# Mutations at the interface between a nanobody and a clostridial copper chaperone

Target, a copper chaperone from Clostridia: MKISIKINNLNKSTDVTTIRNILTNEEGIVACEISKAKKEVQIVYDNLTISSEDIINLIEMAGYMIES

Starting nanobody (VHH): QVQLQESGGGLVQAGGSLRLSCAASGRIFNFFIMGWYRQAPGKEREFVATILFNGVTNYADSVKGRFTISRDNAKNTVYLQMNSLKPEDTAVYYCAANVRYRSGGGTRPSYYNYWGQGTQVTVSS

Structure prediction before any mutation:
């Protein structure tokens, strides 16, 4: 499964680091691409292991504003 | 069962400092994200700061350079050091945690958000 998430406050290198640390430590995340320029994270995940709702919740709890 | 209890709030003059504490009950250091949020009257709850399991921190732009989040694993406690306080920082401050829970081995983990009851911070001019 693949999801693309727009994040309004993805502005700094520390934001990229934070989001990468969240995703790379969760089971079921296969790959992610983070673009400050596009304010976007593209995530390939196994939906039998982690849901898109769980992914969104983790990013939001870390302080990021997700554009629907 | 996870319970979060905030302390350290109070009344302080502008330019002053406060240190908030959030004590977690039980053996909960499976938490992935802990942080602080705040809510001023008539406003939505807003992000203040987070600390990840590996010590990586993130701050709202409005508090960066003035607030510092830290963690003491031995005490199961997360702190928010608030310096150079402004009247705009007046709010109820909430501790929050995301805890990953895995039941029954081979099943999909669950992610639970826990919130404290809040502690009032009032900054007078």
């Amino acid at each position: 499964m693949k999801i693309s998430i727009k994040i309004n406050n993805l502005n700094k290198s520390t934001d990229v680091t934070t989001i990468r640390n969240i995703l790379t430590n969760e089971e079921g995340i296969v790959a992610c691409e983070i673009s400050k320029a596009k304010k976007e994270v593209q995530i390939v995940y196994d939906n039998l292991t982690i849901s898109s709702e769980d992914i969104i919740n983790l990013i939001e709890m870390a302080g990021y504003m997700i554009e629907s | 069962q996870v319970q979060l209890q905030e302390s350290g709030g109070g009344l302080v003059q502008a330019g002053g400092s406060l240190r908030l504490s959030c004590a977690a009950s039980g053996r909960i250091f499976n938490f992935f994200i802990m942080g602080w949020y705040r809510q001023a009257p008539g406003k939505e709850r807003e992000f203040v700061a987070t600390i990840l399991f590996n010590g990586v921190t993130n701050y709202a732009d409005s508090v960066k350079g003035r607030f510092t989040i830290s963690r003491d694993n031995a005490k199961n406690t997360v702190y928010l050091q608030m310096n150079s306080l402004k009247p705009e920082d007046t709010a109820v401050y909430y501790c929050a945690a995301n805890v990953r829970y895995r039941s029954g081995g081979g099943t999909r983990p669950s992610y639970y958000n826990y919130w404290g009851q809040g502690t009032q911070v009032t900054v007078s001019s």

The site comprised helical target residues, including Ile22, Asn25, Leu58, Met61 and Ala62, and neighboring loops, one bearing the acidic Glu26 and Glu27. The binder met it with all three complementarity-determining regions (CDRs) and part of its framework. Residues are numbered sequentially along each chain, without an antibody numbering scheme.

All structures and binding outcomes described here were predicted computationally, and none was measured. Each variant was compared with its parent, the best design up to that point.

## CDR3 and CDR2 around target residues 22 to 26

With R100K, the binder was predicted to grip the target far less well. Its Arg100, in CDR3, had formed a salt bridge with target Glu26, and the variant could not be placed reliably on the target. Lysine retained the charge, so the reach or hydrogen-bonding geometry of arginine may have mattered.

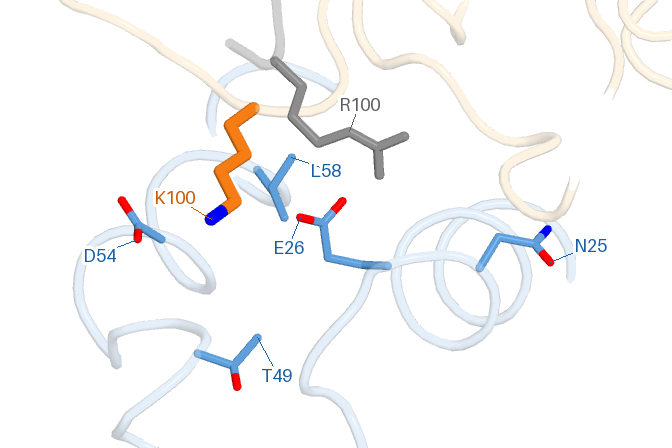
R100K near target Asn25, Glu26 and Leu58, with the old side chain in gray, the new one in orange and target residues in blue. Throughout, dashed lines are the polar contacts of just the one model drawn; the discussion ignores those that don't recur across predictions.

Next to the parent, the F53Y/N113D variant bound far worse in the prediction, with no dependable binding orientation. Binder Phe53 had rested against target Asn25, while binder Asn113 had hydrogen-bonded to target Asn57 and touched Met61. The added hydroxyl, the new negative charge or both could have been responsible.

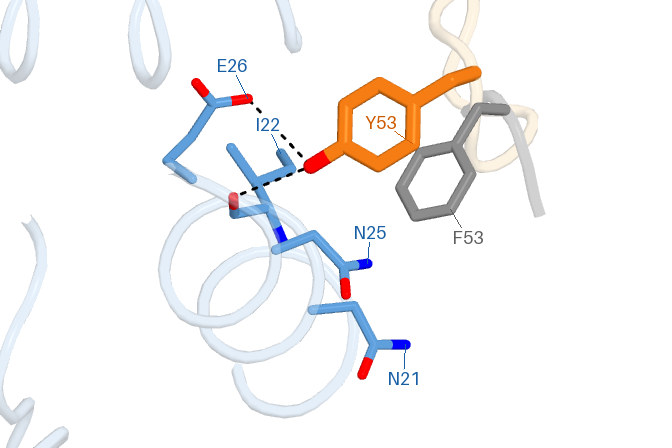
F53Y beside target Asn21, Ile22, Asn25 and Glu26.

According to the prediction, L52Q made the binder much worse at holding the target. Leu52 in CDR2 had lain against target Ile22, and with glutamine the complex became uncertain. A polar amide was probably a poor partner for that hydrocarbon side chain. The starting design remained the parent.

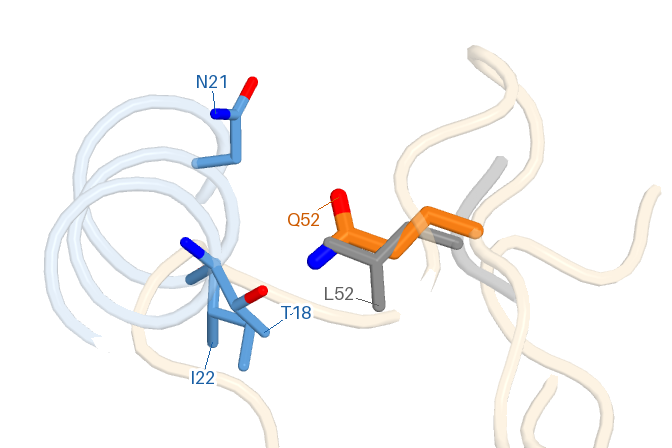
L52Q, with the variant superimposed on the parent's pose, near target Thr18, Asn21 and Ile22.

## CDR3 and CDR1 around the target's Met61 helix

Following N98L, predicted binding was enhanced, and the mutation was carried forward. Asn98 in CDR3 had only grazed target Asn57, Leu58 and Met61, whereas leucine packed against all three, although binder Ile33 lost its contact with Leu58. A nonpolar side chain of similar size plausibly covered this largely hydrophobic helix face better.

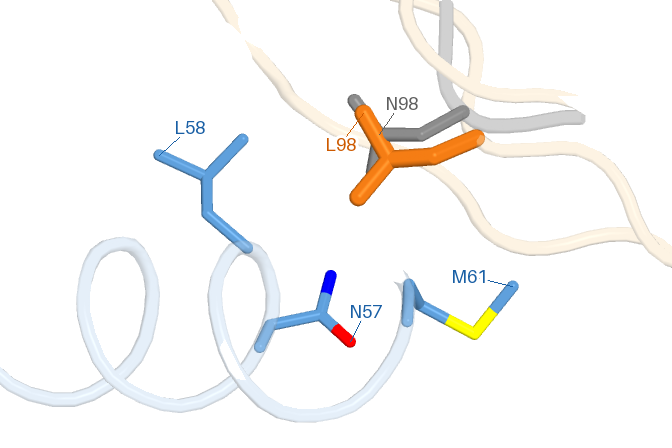
N98L beside target Asn57, Leu58 and Met61.

N113Y was computed to be strongly unfavorable. Binder Asn113 had supplied a hydrogen bond to target Asn57 and a contact with Met61, and no reliable complex emerged with tyrosine. The ring may have been too bulky to fit beside the helix.

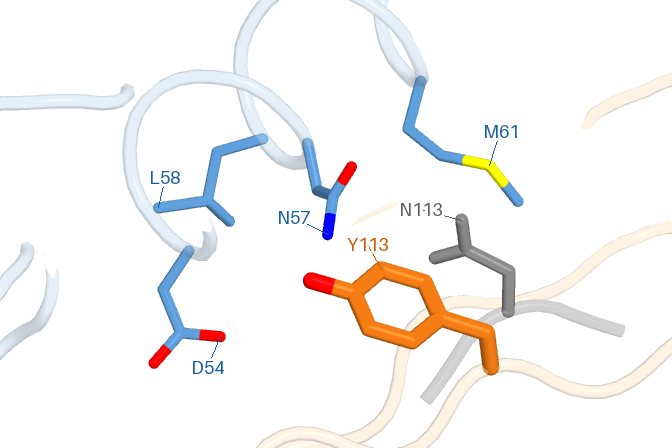
N113Y near target Asp54, Asn57, Leu58 and Met61.

The I33A variant performed better than the parent in the model and replaced it. Ile33 in CDR1 had touched target Met61 and Ala62, of which alanine kept only Met61. Binder Thr50 gained a hydrogen bond to the Met61 backbone, and binder Leu52 reached Ala62. Meanwhile, binder Phe32 lost contact with target Asn25 and Glu26, and binder Tyr37 lost a hydrogen bond to the target's Glu60 backbone. The smaller side chain may have let CDR2 settle closer to the helix.

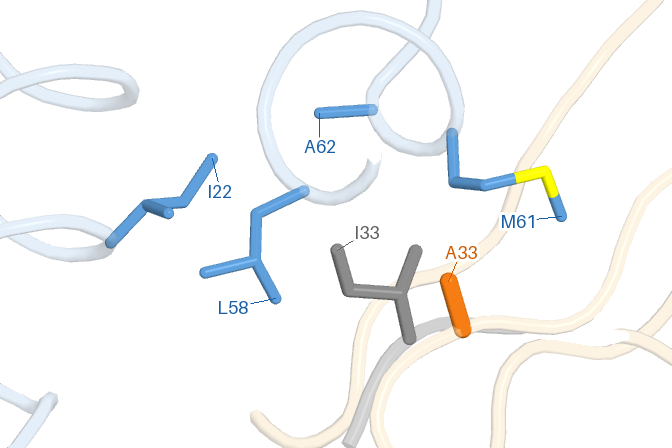
I33A among target Ile22, Leu58, Met61 and Ala62.

## Target loops and the CDR2 face

With R100N/R108L, the modelled grip on the target was far weaker, and the binder's placement was uncertain. Binder Arg100 had packed and formed a salt bridge with target Glu26. Binder Arg108 had hydrogen-bonded to the backbone of target Asn47 and Leu48 and lain against Thr49. Removing two positive charges probably suited this acidic target poorly, although the effects of the two mutations could not be separated.

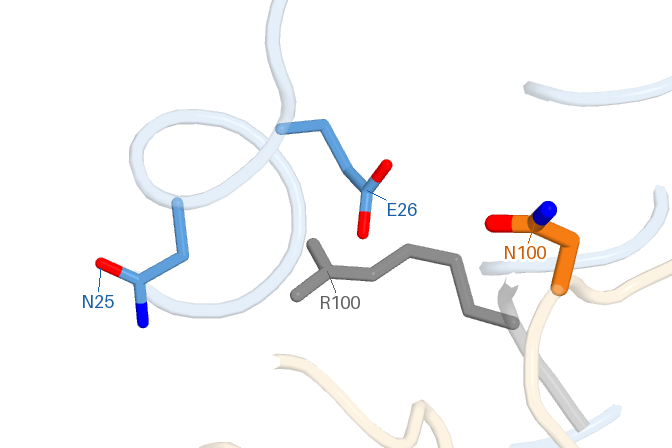
R100N beside target Asn25 and Glu26.

Relative to the parent, the N58G variant was predicted to bind worse. Asn58 in CDR2 had hydrogen-bonded to the backbone of target Ala62, whereas glycine made no persistent contact. Binder Tyr111 also lost its contact with target Ile50. The missing hydrogen bond offered the simplest explanation, perhaps together with added backbone flexibility.

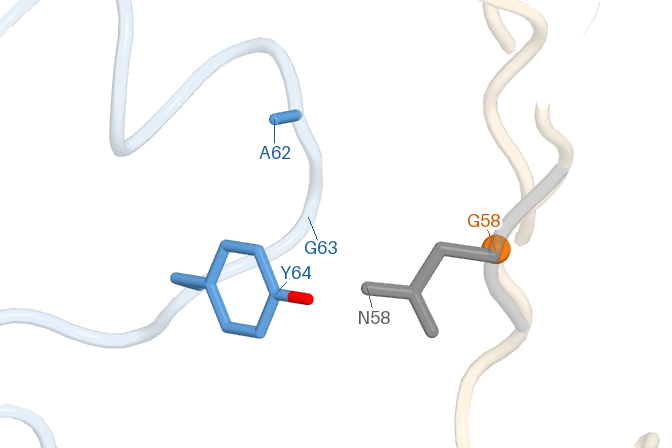
N58G near target Ala62, Gly63 and Tyr64.

In the prediction, F53L left the binder worse at holding the target. Binder Phe53 had leaned on target Asn25, but leucine found no lasting partner. Hydrophobicity alone appeared insufficient here, possibly because the contact needed the length and flat face of the ring.

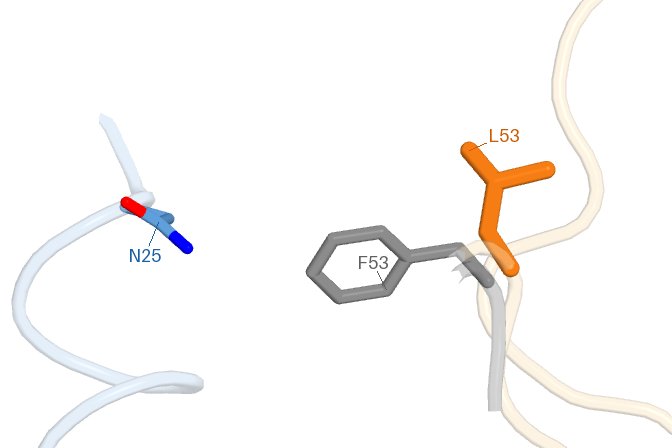
F53L beside target Asn25.

Following L52N, computed binding was greatly reduced. Binder Leu52 had contacted both Ile22 and Ala62 of the target, and asparagine gave no trustworthy arrangement of the two chains. As with glutamine, an amide seemed ill suited to this nonpolar patch.

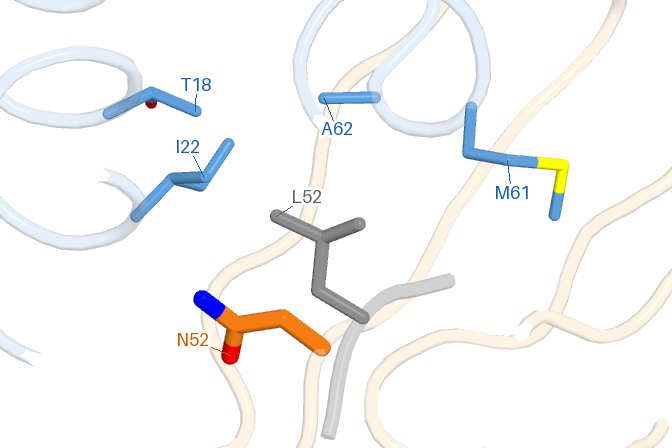
L52N among target Thr18, Ile22, Met61 and Ala62.

## The surface around target Leu58 and Met61

A96V had essentially no predicted effect and was not retained. Ala96 in CDR3 had only brushed target Met61, and valine packed against it. The contacts did not explain why this added packing brought no benefit.

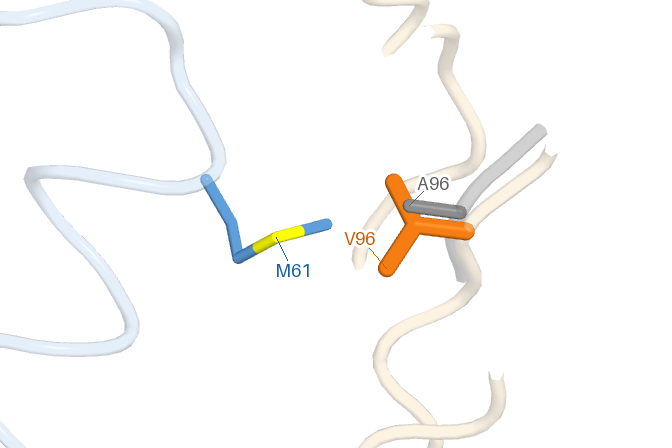
A96V beside target Met61.

Against the target, the A33D/Y111D variant was predicted to perform far worse than the parent and had no well-defined binding mode. Binder Ala33 had touched target Met61. Tyr111 in CDR3 had hydrogen-bonded to target Glu26 and packed against that residue, Ile50, Asp54 and Leu58. Losing the ring and placing two carboxylates near hydrophobic and acidic residues could each have contributed.

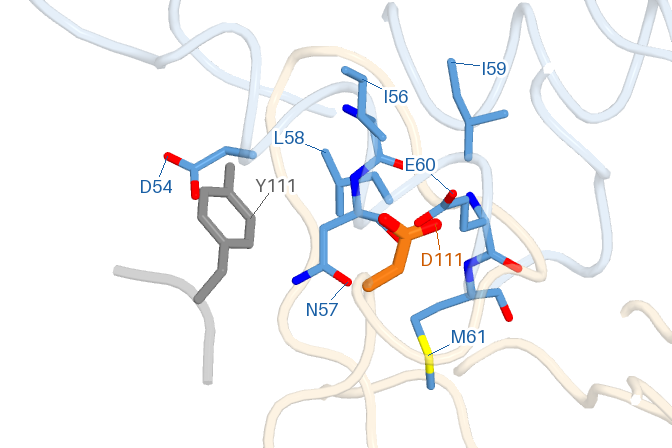
Y111D, with the variant superimposed on the parent's pose, near target Asp54, Asn57, Leu58 and Met61.

With L98R, the binder was expected to grip the target far more weakly. Binder Leu98 had covered target Asn57, Leu58 and Met61, and arginine left the complex unresolved. Since leucine had also outperformed asparagine, this position appeared to prefer a compact nonpolar group to a polar or charged one.

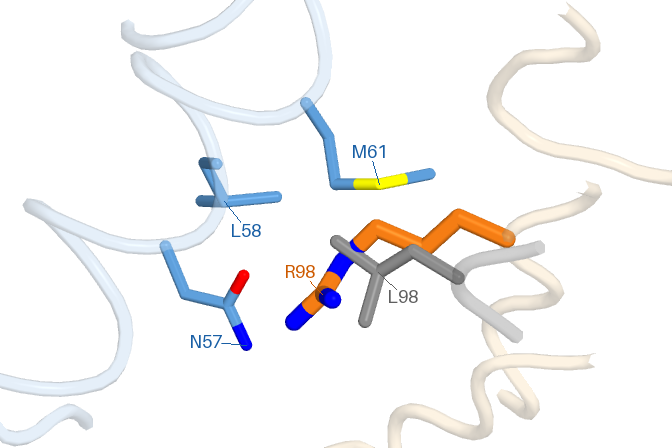
L98R beside target Asn57, Leu58 and Met61.

## CDR1 and CDR2 around target Ile22 and Ala62

Compared with the parent, the L52I variant bound better in the model and became the new parent. Isoleucine kept leucine's contacts with target Ile22 and Ala62. In addition, binder Phe53 reached Ile22, and binder Asn58 gained a hydrogen bond to target Tyr64. Unlike the two amides, isoleucine preserved the nonpolar character of the position, and its branching nearer the backbone may have adjusted the fit of CDR2.

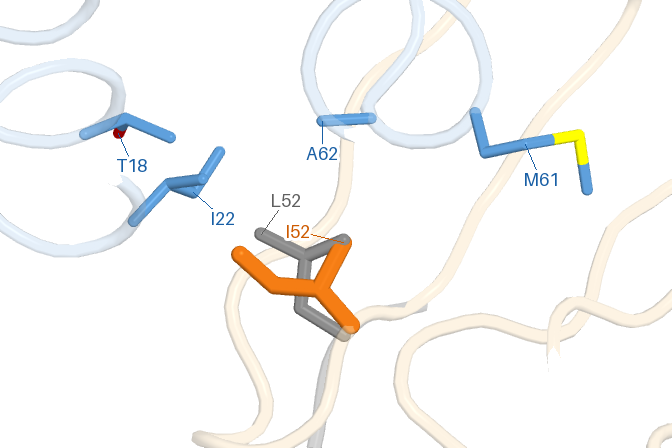
L52I among target Thr18, Ile22, Met61 and Ala62.

According to the prediction, F32N/S110V made the binder better at holding the target, and both mutations were kept. Phe32 in CDR1 had packed against target Ile22 and Leu58. Asparagine gave up Ile22, retained Leu58 and hydrogen-bonded to target Glu26. Binder Phe53 gained a contact with target Asn21, while the bond from binder Asn58 to target Tyr64 disappeared. Position 110 in CDR3 made no consistent target contact as either serine or valine. The new bond to Glu26 was a plausible cause, but an indirect effect of valine on the loop could not be excluded.

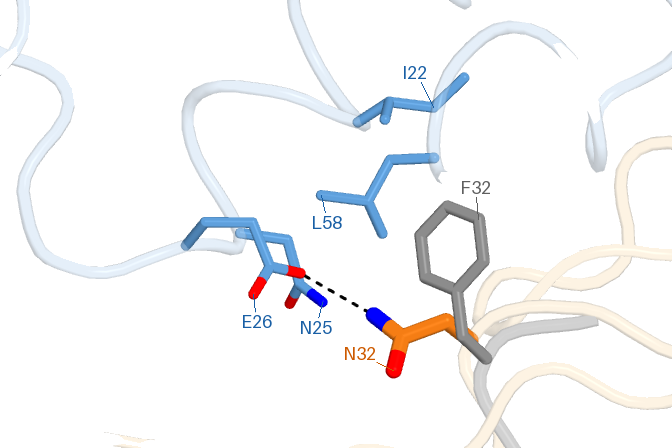
F32N near target Ile22, Asn25, Glu26 and Leu58.

Following F53N, predicted binding fell sharply. The binder's ring had spanned target Asn21, Ile22 and Asn25, and asparagine maintained none of these contacts. Binder Arg100 also lost its packing against target Glu26 and its hydrogen bond to the Asn25 backbone, although binder Asn58 regained its bond to target Tyr64. Together with F53L, this suggested that the helix surface was best covered by a broad nonpolar ring.

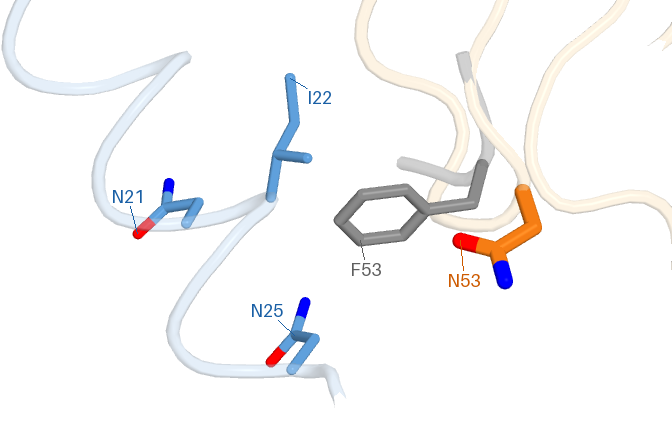
F53N beside target Asn21, Ile22 and Asn25.

N58F was strongly unfavorable in the model. Phenylalanine exchanged the hydrogen bond to the target's Ala62 backbone for packing against Gly63 and Tyr64. Binder Ile52 lost contact with target Ile22, and binder Arg108 lost its bond to the target's Leu48 backbone, while binder Tyr37 regained one to the Glu60 backbone. Both glycine and phenylalanine had thus removed the same hydrogen bond and fared worse, and the ring may also have shifted the binder.

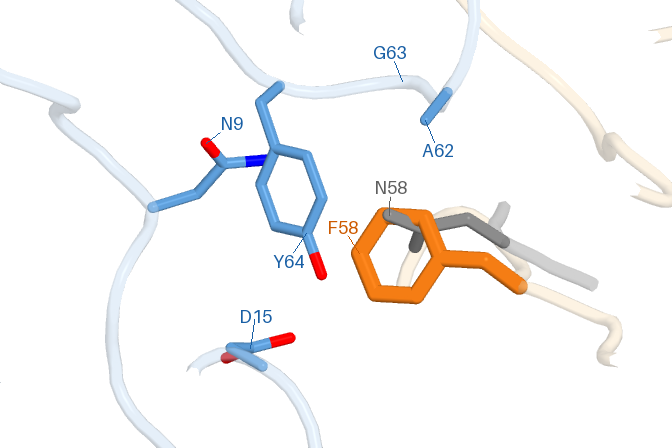
N58F near target Ala62, Gly63 and Tyr64.

## The resulting interface

The best design carried F32N/I33A/L52I/N98L/S110V. It was predicted to bind far better than the starting nanobody, and its interface was modelled with confidence.

Final sequence: QVQLQESGGGLVQAGGSLRLSCAASGRIFNFNAMGWYRQAPGKEREFVATIIFNGVTNYADSVKGRFTISRDNAKNTVYLQMNSLKPEDTAVYYCAALVRYRSGGGTRPVYYNYWGQGTQVTVSS

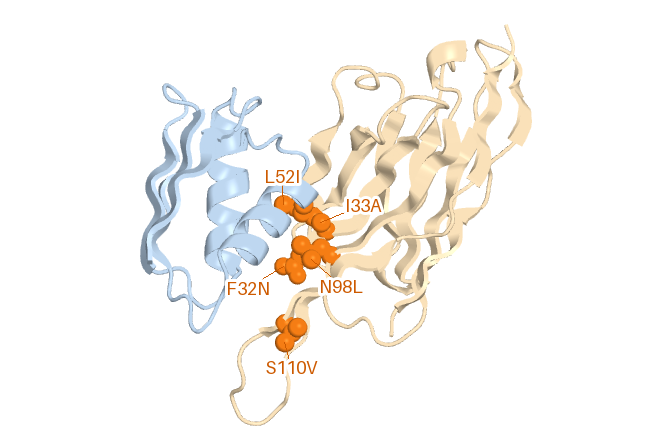
The whole final complex, with the target in pale blue, the binder in pale orange and side chains that differ from the start as orange spheres.

The predictions favored closely fitted nonpolar side chains over target Ile22, Leu58, Met61 and Ala62. On the binder, this meant leucine at 98, isoleucine at 52 and a small alanine at 33, with phenylalanine at 53 across target Asn21, Ile22 and Asn25.

Around that core, they favored specific polar partners: binder Arg100 for target Glu26, binder Asn58 for the target's Ala62 backbone and binder Asn113 for target Asn57. The binder's Asn32, Arg108 and Tyr111 also formed hydrogen bonds, but these positions were changed only in double mutants, so their individual value remained uncertain.

The changes to avoid in the binder, by the same predictions, were amides at 52 or 53, leucine at 53, arginine at 98, aromatic rings at 58 or 113, glycine at 58, and even the conservative lysine at 100.